# Side-chain replacements in a minibinder for an Aeromonas Mov34/MPN/PAD-1 family protein

Target, a Mov34/MPN/PAD-1 family protein from Aeromonas: MNEIKIISEENFTLEISENVHNIWNSFRQIDHKDLEACGVLIGAINHKEKIIFIDLCSTPQPKDRRSRYSFSLRDCYHQQLVDQKFKETCGKNYYLGTWHTHPEEDPTPSYLDVQDWEKCMKRNMGFQHFAFAIVGLSITKIFIHSRVKD

Starting minibinder: MKISKEQAERVIKASERVLETLERLNIVLYKSGDDSEEIERASDEAHDAYEESGEAIDEIAEDYGIDFPKDYTVAEIMENNLGKSMQKLLEENR

Modelled complex:
């Protein structure tokens, strides 16, 4: 069973759909030769009640750049899924951030991961709250980032 | 254990390129204005550097049966290569 740790300045509770949980389990880098998997996270953050809902995630797609060492979401499917769910839910489910896998048990973000998260947040200036997940072999870490509007 | 001069040079060169590309991406990310093409190019270059760095390390790990620490990211390995501990490791294996 994989342990989930939330990294944030405040105590959040987390609700993850069974589908997302199953997707993360299926893509874990159990073999160190496995490619890094990645996708977007879709759901909602209720900052007032301190609740994170991760309802859906995308999965690796044919046009994505994947290696054992990095990933790049290049396939238009990821944005299409975000747009579709936003429309279907009348804005209640939206882009949260990204997820990706690490081959270590207790994952630590690389400097590249942190800069990719900054890139994601810069492209999504309309959102003040983001969730970024690193799916390790034993521990999944979910980093909650709240931006101060510039 | 001894790694070849070529393998050591590959790791050093890849490590330097990761640092260079990360520095460039950081500068571009925090510039005023919104130049998405420049951001994507800098991001692609950093990802390319990480891939080469990982491949260089994997070559050594495969050839010599070495388990590098699982907690090391490419960026941490590069910092250690420029820092005391990684420089010592490379020097011991030249």
């Amino acid at each position: 069973m994989n342990e989930i740790k939330i990294i944030s300045e405040e105590n959040f509770t987390l609700e993850i759909s069974e589908n997302v949980h199953n997707i993360w389990n299926s893509f874990r880098q159990i073999d160190h030769k496995d490619l890094e998997a990645c996708g977007v996270l879709i759901g909602a953050i209720n900052h007032k009640e301190k609740i994170i809902f991760i309802d859906l995630c995308s999965t690796p797609q044919p046009k994505d750049r994947r290696s054992r060492y990095s990933f790049s979401l290049r396939d238009c499917y990821h944005q299409q899924l975000v747009d579709q769910k936003f429309k279907e839910t009348c804005g209640k489910n939206y882009y949260l951030g990204t997820w990706h896998t690490h081959p270590e048990e207790d994952p630590t973000p690389s400097y590249l991961d942190v800069q990719d998260w900054e890139k994601c947040m810069k492209r999504n200036m309309g959102f003040q709250h983001f969730a970024f997940a690193i799916v390790g072999l034993s521990i999944t870490k979910i980093f909650i980032h709240s931006r101060v509007k510039d | 254990m001894k790694i070849s001069k070529e393998q050591a040079e590959r790791v050093i060169k890849a490590s330097e390129r990761v640092l260079e590309t990360l520095e460039r991406l950081n500068i571009v990310l925090y510039k005023s204005g919104d130049d998405s093409e420049e951001i994507e190019r800098a991001s692609d270059e950093a990802h390319d550097a990480y891939e080469e760095s990982g491949e260089a390390i994997d070559e050594i790990a495969e050839d010599y049966g070495i388990d590098f620490p699982k907690d090391y990211t490419v960026a941490e390995i590069m910092e250690n290569n420029l820092g005391k501990s990684m420089q010592k490791l490379l020097e011991e294996n030249r």

None of these binders has been made or tested, and every structure and binding effect is a prediction.

1. Replacing binder Lys70 with Glu has the predicted consequence of greatly weakened binding. This loop lysine only grazes target Glu104, and with glutamate the model cannot place the binder reliably. Repulsion between the two acids is a possible cause. The starting sequence remains the working design.

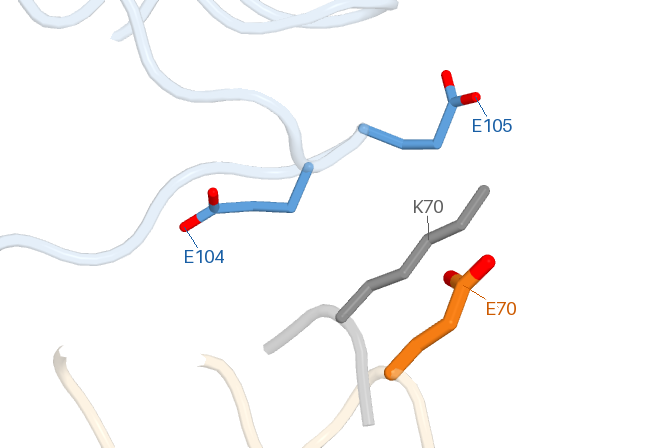
Lys70 to Glu, overlaid on the earlier pose near target Glu104 and Glu105, with the old side chain gray, the new one orange and target residues blue. Each close-up shows one of several predicted models, with close polar atoms joined by dashes; the text follows the consensus of the predictions, so the two can differ.

2. Should binder Gly33 change to Tyr, recognition of the target is expected to continue about as before. Either loop residue only brushes target Lys122, so the ring finds little to do, while binder Glu40 stops packing against target Arg123. Gly33 stays.

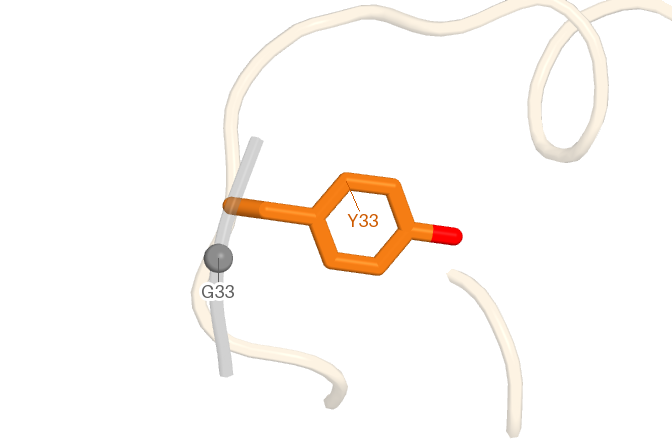
Gly33 to Tyr, with no target residue near enough to draw.

3. Binder Pro69 to Phe is predicted to bind more tightly than the working design. The loop proline has no lasting contact, whereas phenylalanine lies against target Tyr69 and Pro103, rings that suit an aromatic partner. Binder Thr73 also gains target Thr108, and binder Val74 gains target His102 and Pro103. This added packing apparently outweighs lost contacts between binder His47 and target Ser70, and between binder Glu40 and target Arg123. Phe69 enters the working design.

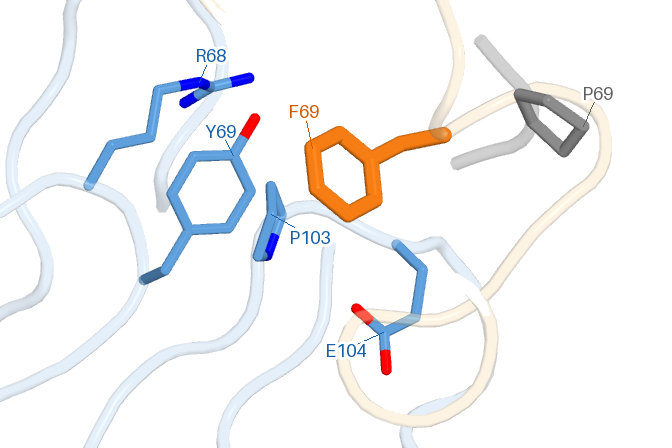
Pro69 to Phe near target Arg68, Tyr69, Pro103 and Glu104, with the old binder overlaid on the new pose.

4. The computed consequence of binder Glu79 to Arg is roughly preserved binding. The loop glutamate packs against target Ser110 and Tyr111 and hydrogen bonds to the backbone of Tyr111 and Leu112. Arginine keeps none of this, though binder Tyr50 picks up target Ser110. The contacts do not explain why the loss costs so little. Glu79 is retained.

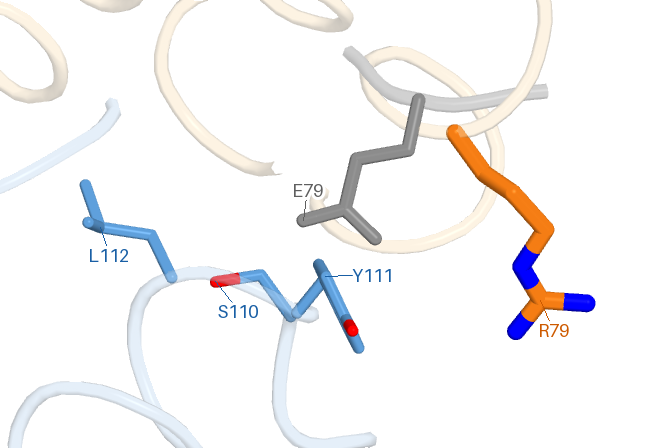
Glu79 to Arg beside target Ser110, Tyr111 and Leu112.

5. If binder Thr73 becomes Arg, predicted recognition deteriorates. This loop threonine touches target Glu104 and Thr108, while arginine touches only Glu104 and forms no salt bridge. Neighboring binder Val74 loses target His102, Pro103 and a backbone hydrogen bond to Glu104. The long side chain seems to unseat this segment, despite gains at binder His47, Glu51 and Phe69. Thr73 stays.

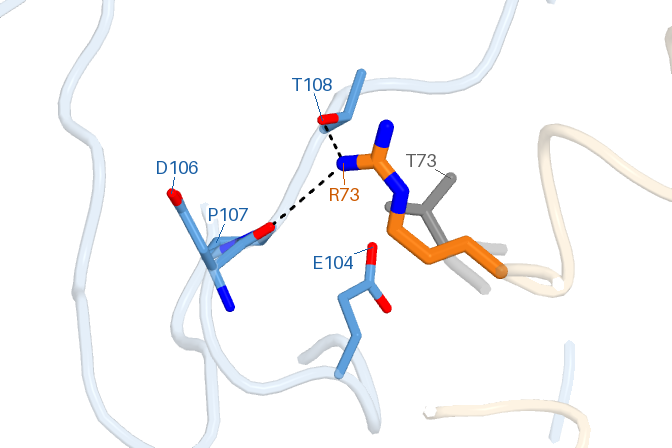
Thr73 to Arg among target Glu104, Asp106, Pro107 and Thr108.

6. Binder Leu29 to Ile is probably indistinguishable from the working design in modelled binding. Both residues pack from the first helix against target Gln115 and hydrogen bond to target Lys122 through their backbone, so either branching pattern seems to serve. Binder Val74 does slip off target Tyr69. The replacement is not kept.

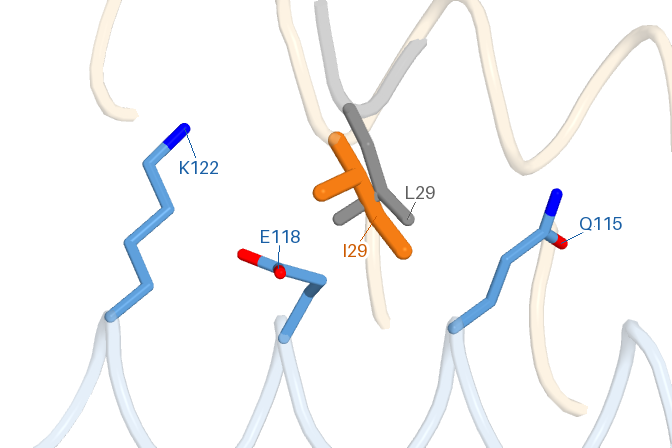
Leu29 to Ile near target Gln115, Glu118 and Lys122.

7. Binder Trp in place of His47 results in weaker predicted binding. From the second helix, histidine packs against target Ser72 and Leu112 and hydrogen bonds to Asp116. Tryptophan spreads further, onto target Ser70 and Phe71, but touches Asp116 without the hydrogen bond. A well-placed polar contact appears to be worth more here than extra surface. His47 remains.

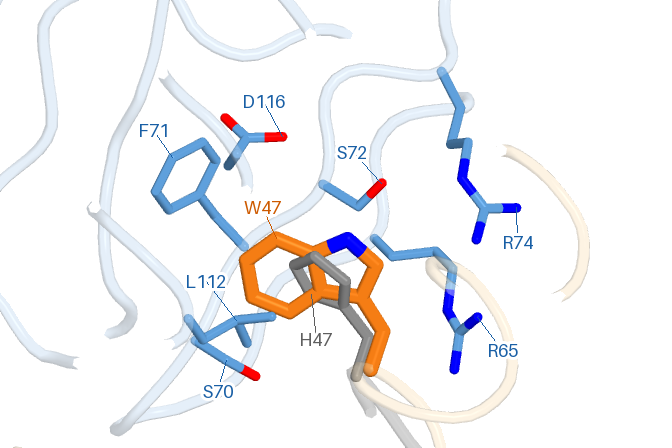
His47 to Trp among target Ser70, Phe71, Ser72, Leu112 and Asp116.

8. Should binder Phe69 become Ile, computed recognition deteriorates sharply. The packing on target Tyr69 and Pro103 gives way to a complex with no dependable arrangement. Since proline also does less well, the site probably needs the reach and flat face of an aromatic ring, beyond hydrophobicity alone. Phe69 stays.

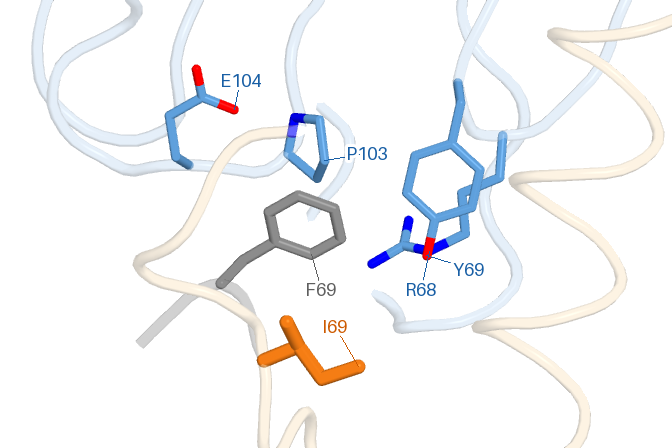
Phe69 to Ile, overlaid on the earlier pose near target Tyr69 and Pro103.

9. Binder Glu79 to Asp comes out as probably tighter in the prediction. The shorter acid keeps the packing on target Ser110 and Tyr111 and the hydrogen bond to the Tyr111 backbone. Binder Tyr50 now makes the bond to the target Leu112 backbone, and binder Ala75 gains target Thr108, although binder Val74 leaves target Tyr69. As arginine is about equal to glutamate, a closer fit is a likelier explanation than charge. Asp79 joins the working design.

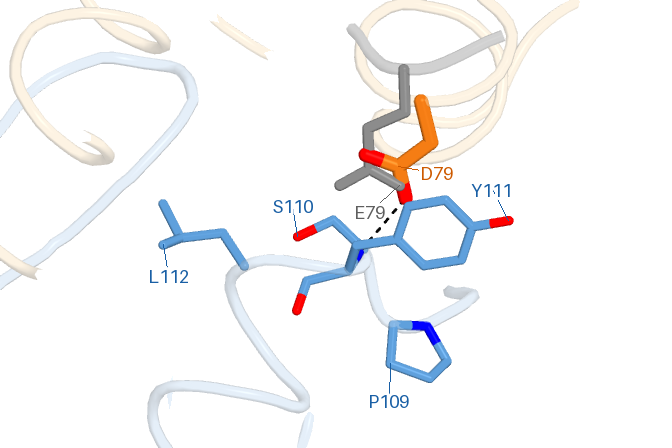
Glu79 to Asp beside target Pro109, Ser110, Tyr111 and Leu112.

10. Binder Lys70 to Glu, now alongside Phe69 and Asp79, has the predicted consequence of strengthened binding. Lysine has no lasting contact in this setting, and glutamate only skims target His32. However, binder Asp67 now hydrogen bonds to that histidine, and both Asp67 and Phe69 pack against it, while binder His47 loses target Arg65. The benefit seems indirect, through the seating of the loop. The contrast with candidate 1 shows that a replacement's effect depends on the rest of the sequence. Glu70 is carried forward.

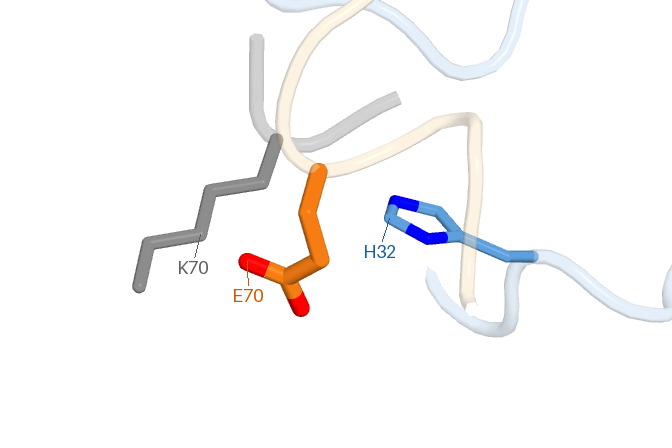
Lys70 to Glu near target His32.

11. If binder Ile77 changes to Tyr, recognition is expected to fall steeply. Isoleucine packs from the third helix against target Tyr69, and the tyrosine variant finds no convincing binding position. Binder Phe69 shares that target ring, so a larger side chain may crowd the site. Ile77 stays.

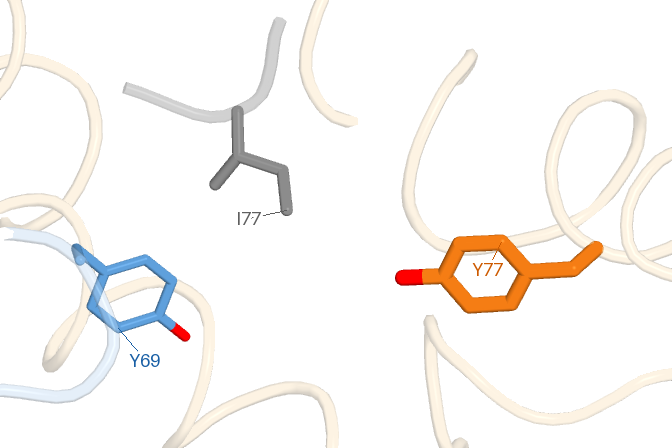
Ile77 to Tyr, overlaid on the earlier pose beside target Tyr69.

12. Binder Leu82 to His is predicted to be far looser than the working design. This leucine in the fourth helix has no regular target contact, yet with histidine the complex cannot be modelled with confidence. Interface contacts offer no explanation, though the leucine may support the binder's own fold. It is retained.

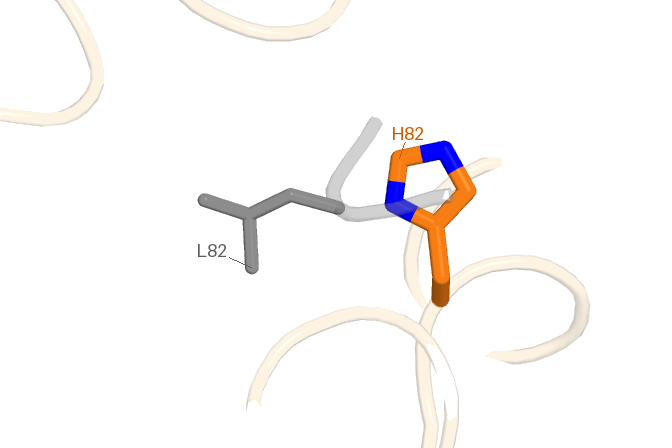
Leu82 to His, overlaid on the earlier pose, with no target residue near enough to draw.

13. The modelled consequence of binder Asn26 to Glu is much weaker binding. Both residues, on the first helix, make only glancing contact with target Gln115. The losses lie elsewhere: binder Leu22's backbone hydrogen bond to Gln115, binder Tyr50's packing on target Ser70, and binder Asp58's salt bridge with target Arg68. Their spread suggests that the whole binder shifts. Asn26 remains.

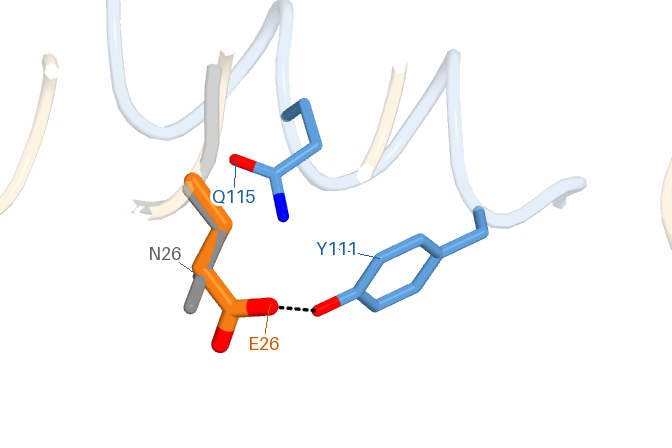
Asn26 to Glu near target Tyr111 and Gln115.

14. Should binder Asp44 become Glu, predicted recognition worsens greatly. Aspartate on the second helix forms a salt bridge with target Arg74, while glutamate leaves the binder's placement uncertain. The charge is unchanged, so the extra methylene presumably spoils the geometry. Asp44 stays.

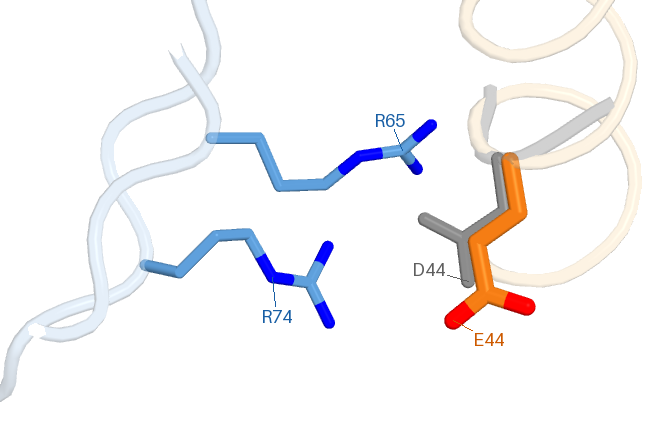
Asp44 to Glu, overlaid on the earlier pose near target Arg65 and Arg74.

15. Binder Asp48 to Ser is computed to bind far more loosely. One helical turn beyond Asp44, this aspartate pairs with target Arg65, and the serine variant yields no trustworthy complex. A short, neutral hydroxyl cannot form that salt bridge, which likely accounts for the drop. Asp48 is retained.

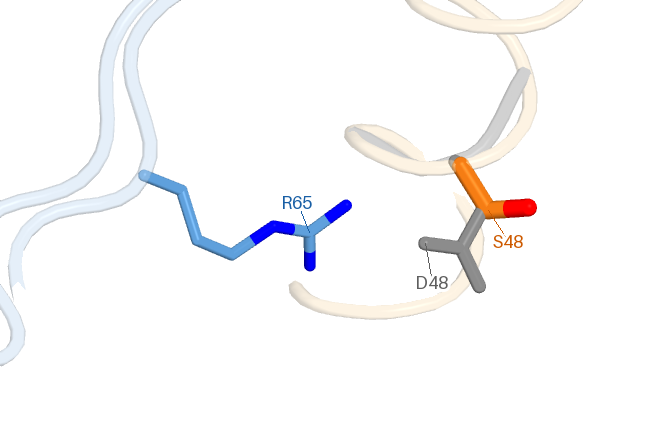
Asp48 to Ser, overlaid on the earlier pose beside target Arg65.

16. Changing binder His47 to Asp results in greatly weakened predicted binding. Histidine hydrogen bonds to target Asp116 and the Phe71 backbone while packing against Ser72 and Leu112. With aspartate, no reliable docking emerges. Like tryptophan, it probably cannot reproduce the bond to Asp116, and it would also set one negative charge against another. His47 stays.

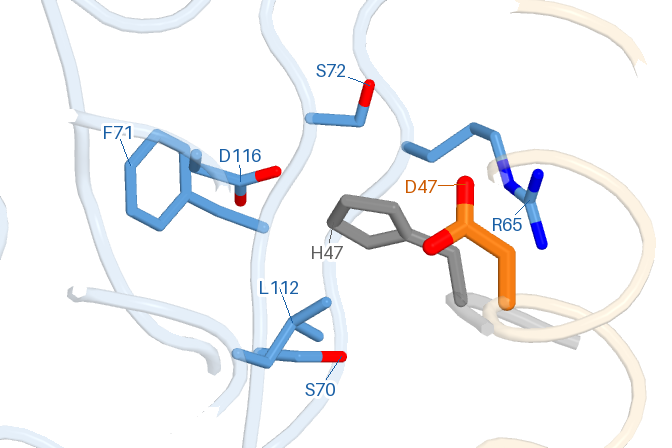
His47 to Asp, overlaid on the earlier pose among target Phe71, Ser72, Leu112 and Asp116.

The best design overall is candidate 10, carrying Pro69 to Phe, Glu79 to Asp and Lys70 to Glu. It is predicted to bind far better than the starting design, with a confidently modelled interface.

Final sequence: MKISKEQAERVIKASERVLETLERLNIVLYKSGDDSEEIERASDEAHDAYEESGEAIDEIAEDYGIDFFEDYTVAEIMDNNLGKSMQKLLEENR

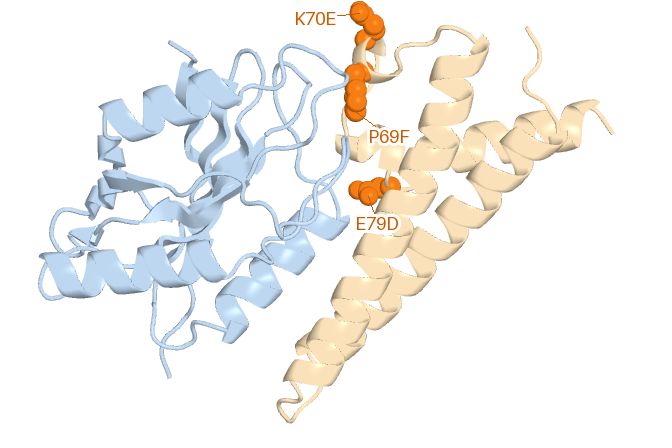
The whole final complex, with the target pale blue, the binder pale orange and the replaced side chains as orange spheres.

For this target, the predictions favor a second helix with aspartates at binder positions 44 and 48, facing target Arg74 and Arg65, and histidine at 47 to bond with target Asp116. Binder Glu40, Glu51 and Asp58 add further salt bridges, though they are never varied. On the first helix, binder Leu22, Leu25 and either Leu or Ile at 29 provide packing around target Gln115.

Further along the binder, the predictions favor an aromatic ring at 69 against target Tyr69 and Pro103, compact residues at 73, 74 and 77, and a short acid at 79 beside target Ser110 and Tyr111. Glu70 is favored only in the design that already has Phe69 and Asp79. They argue against bulkier side chains at binder positions 47, 73 and 77, an acid at 47, glutamate at 26, a longer acid at 44, loss of the charge at 48, and histidine in place of Leu82.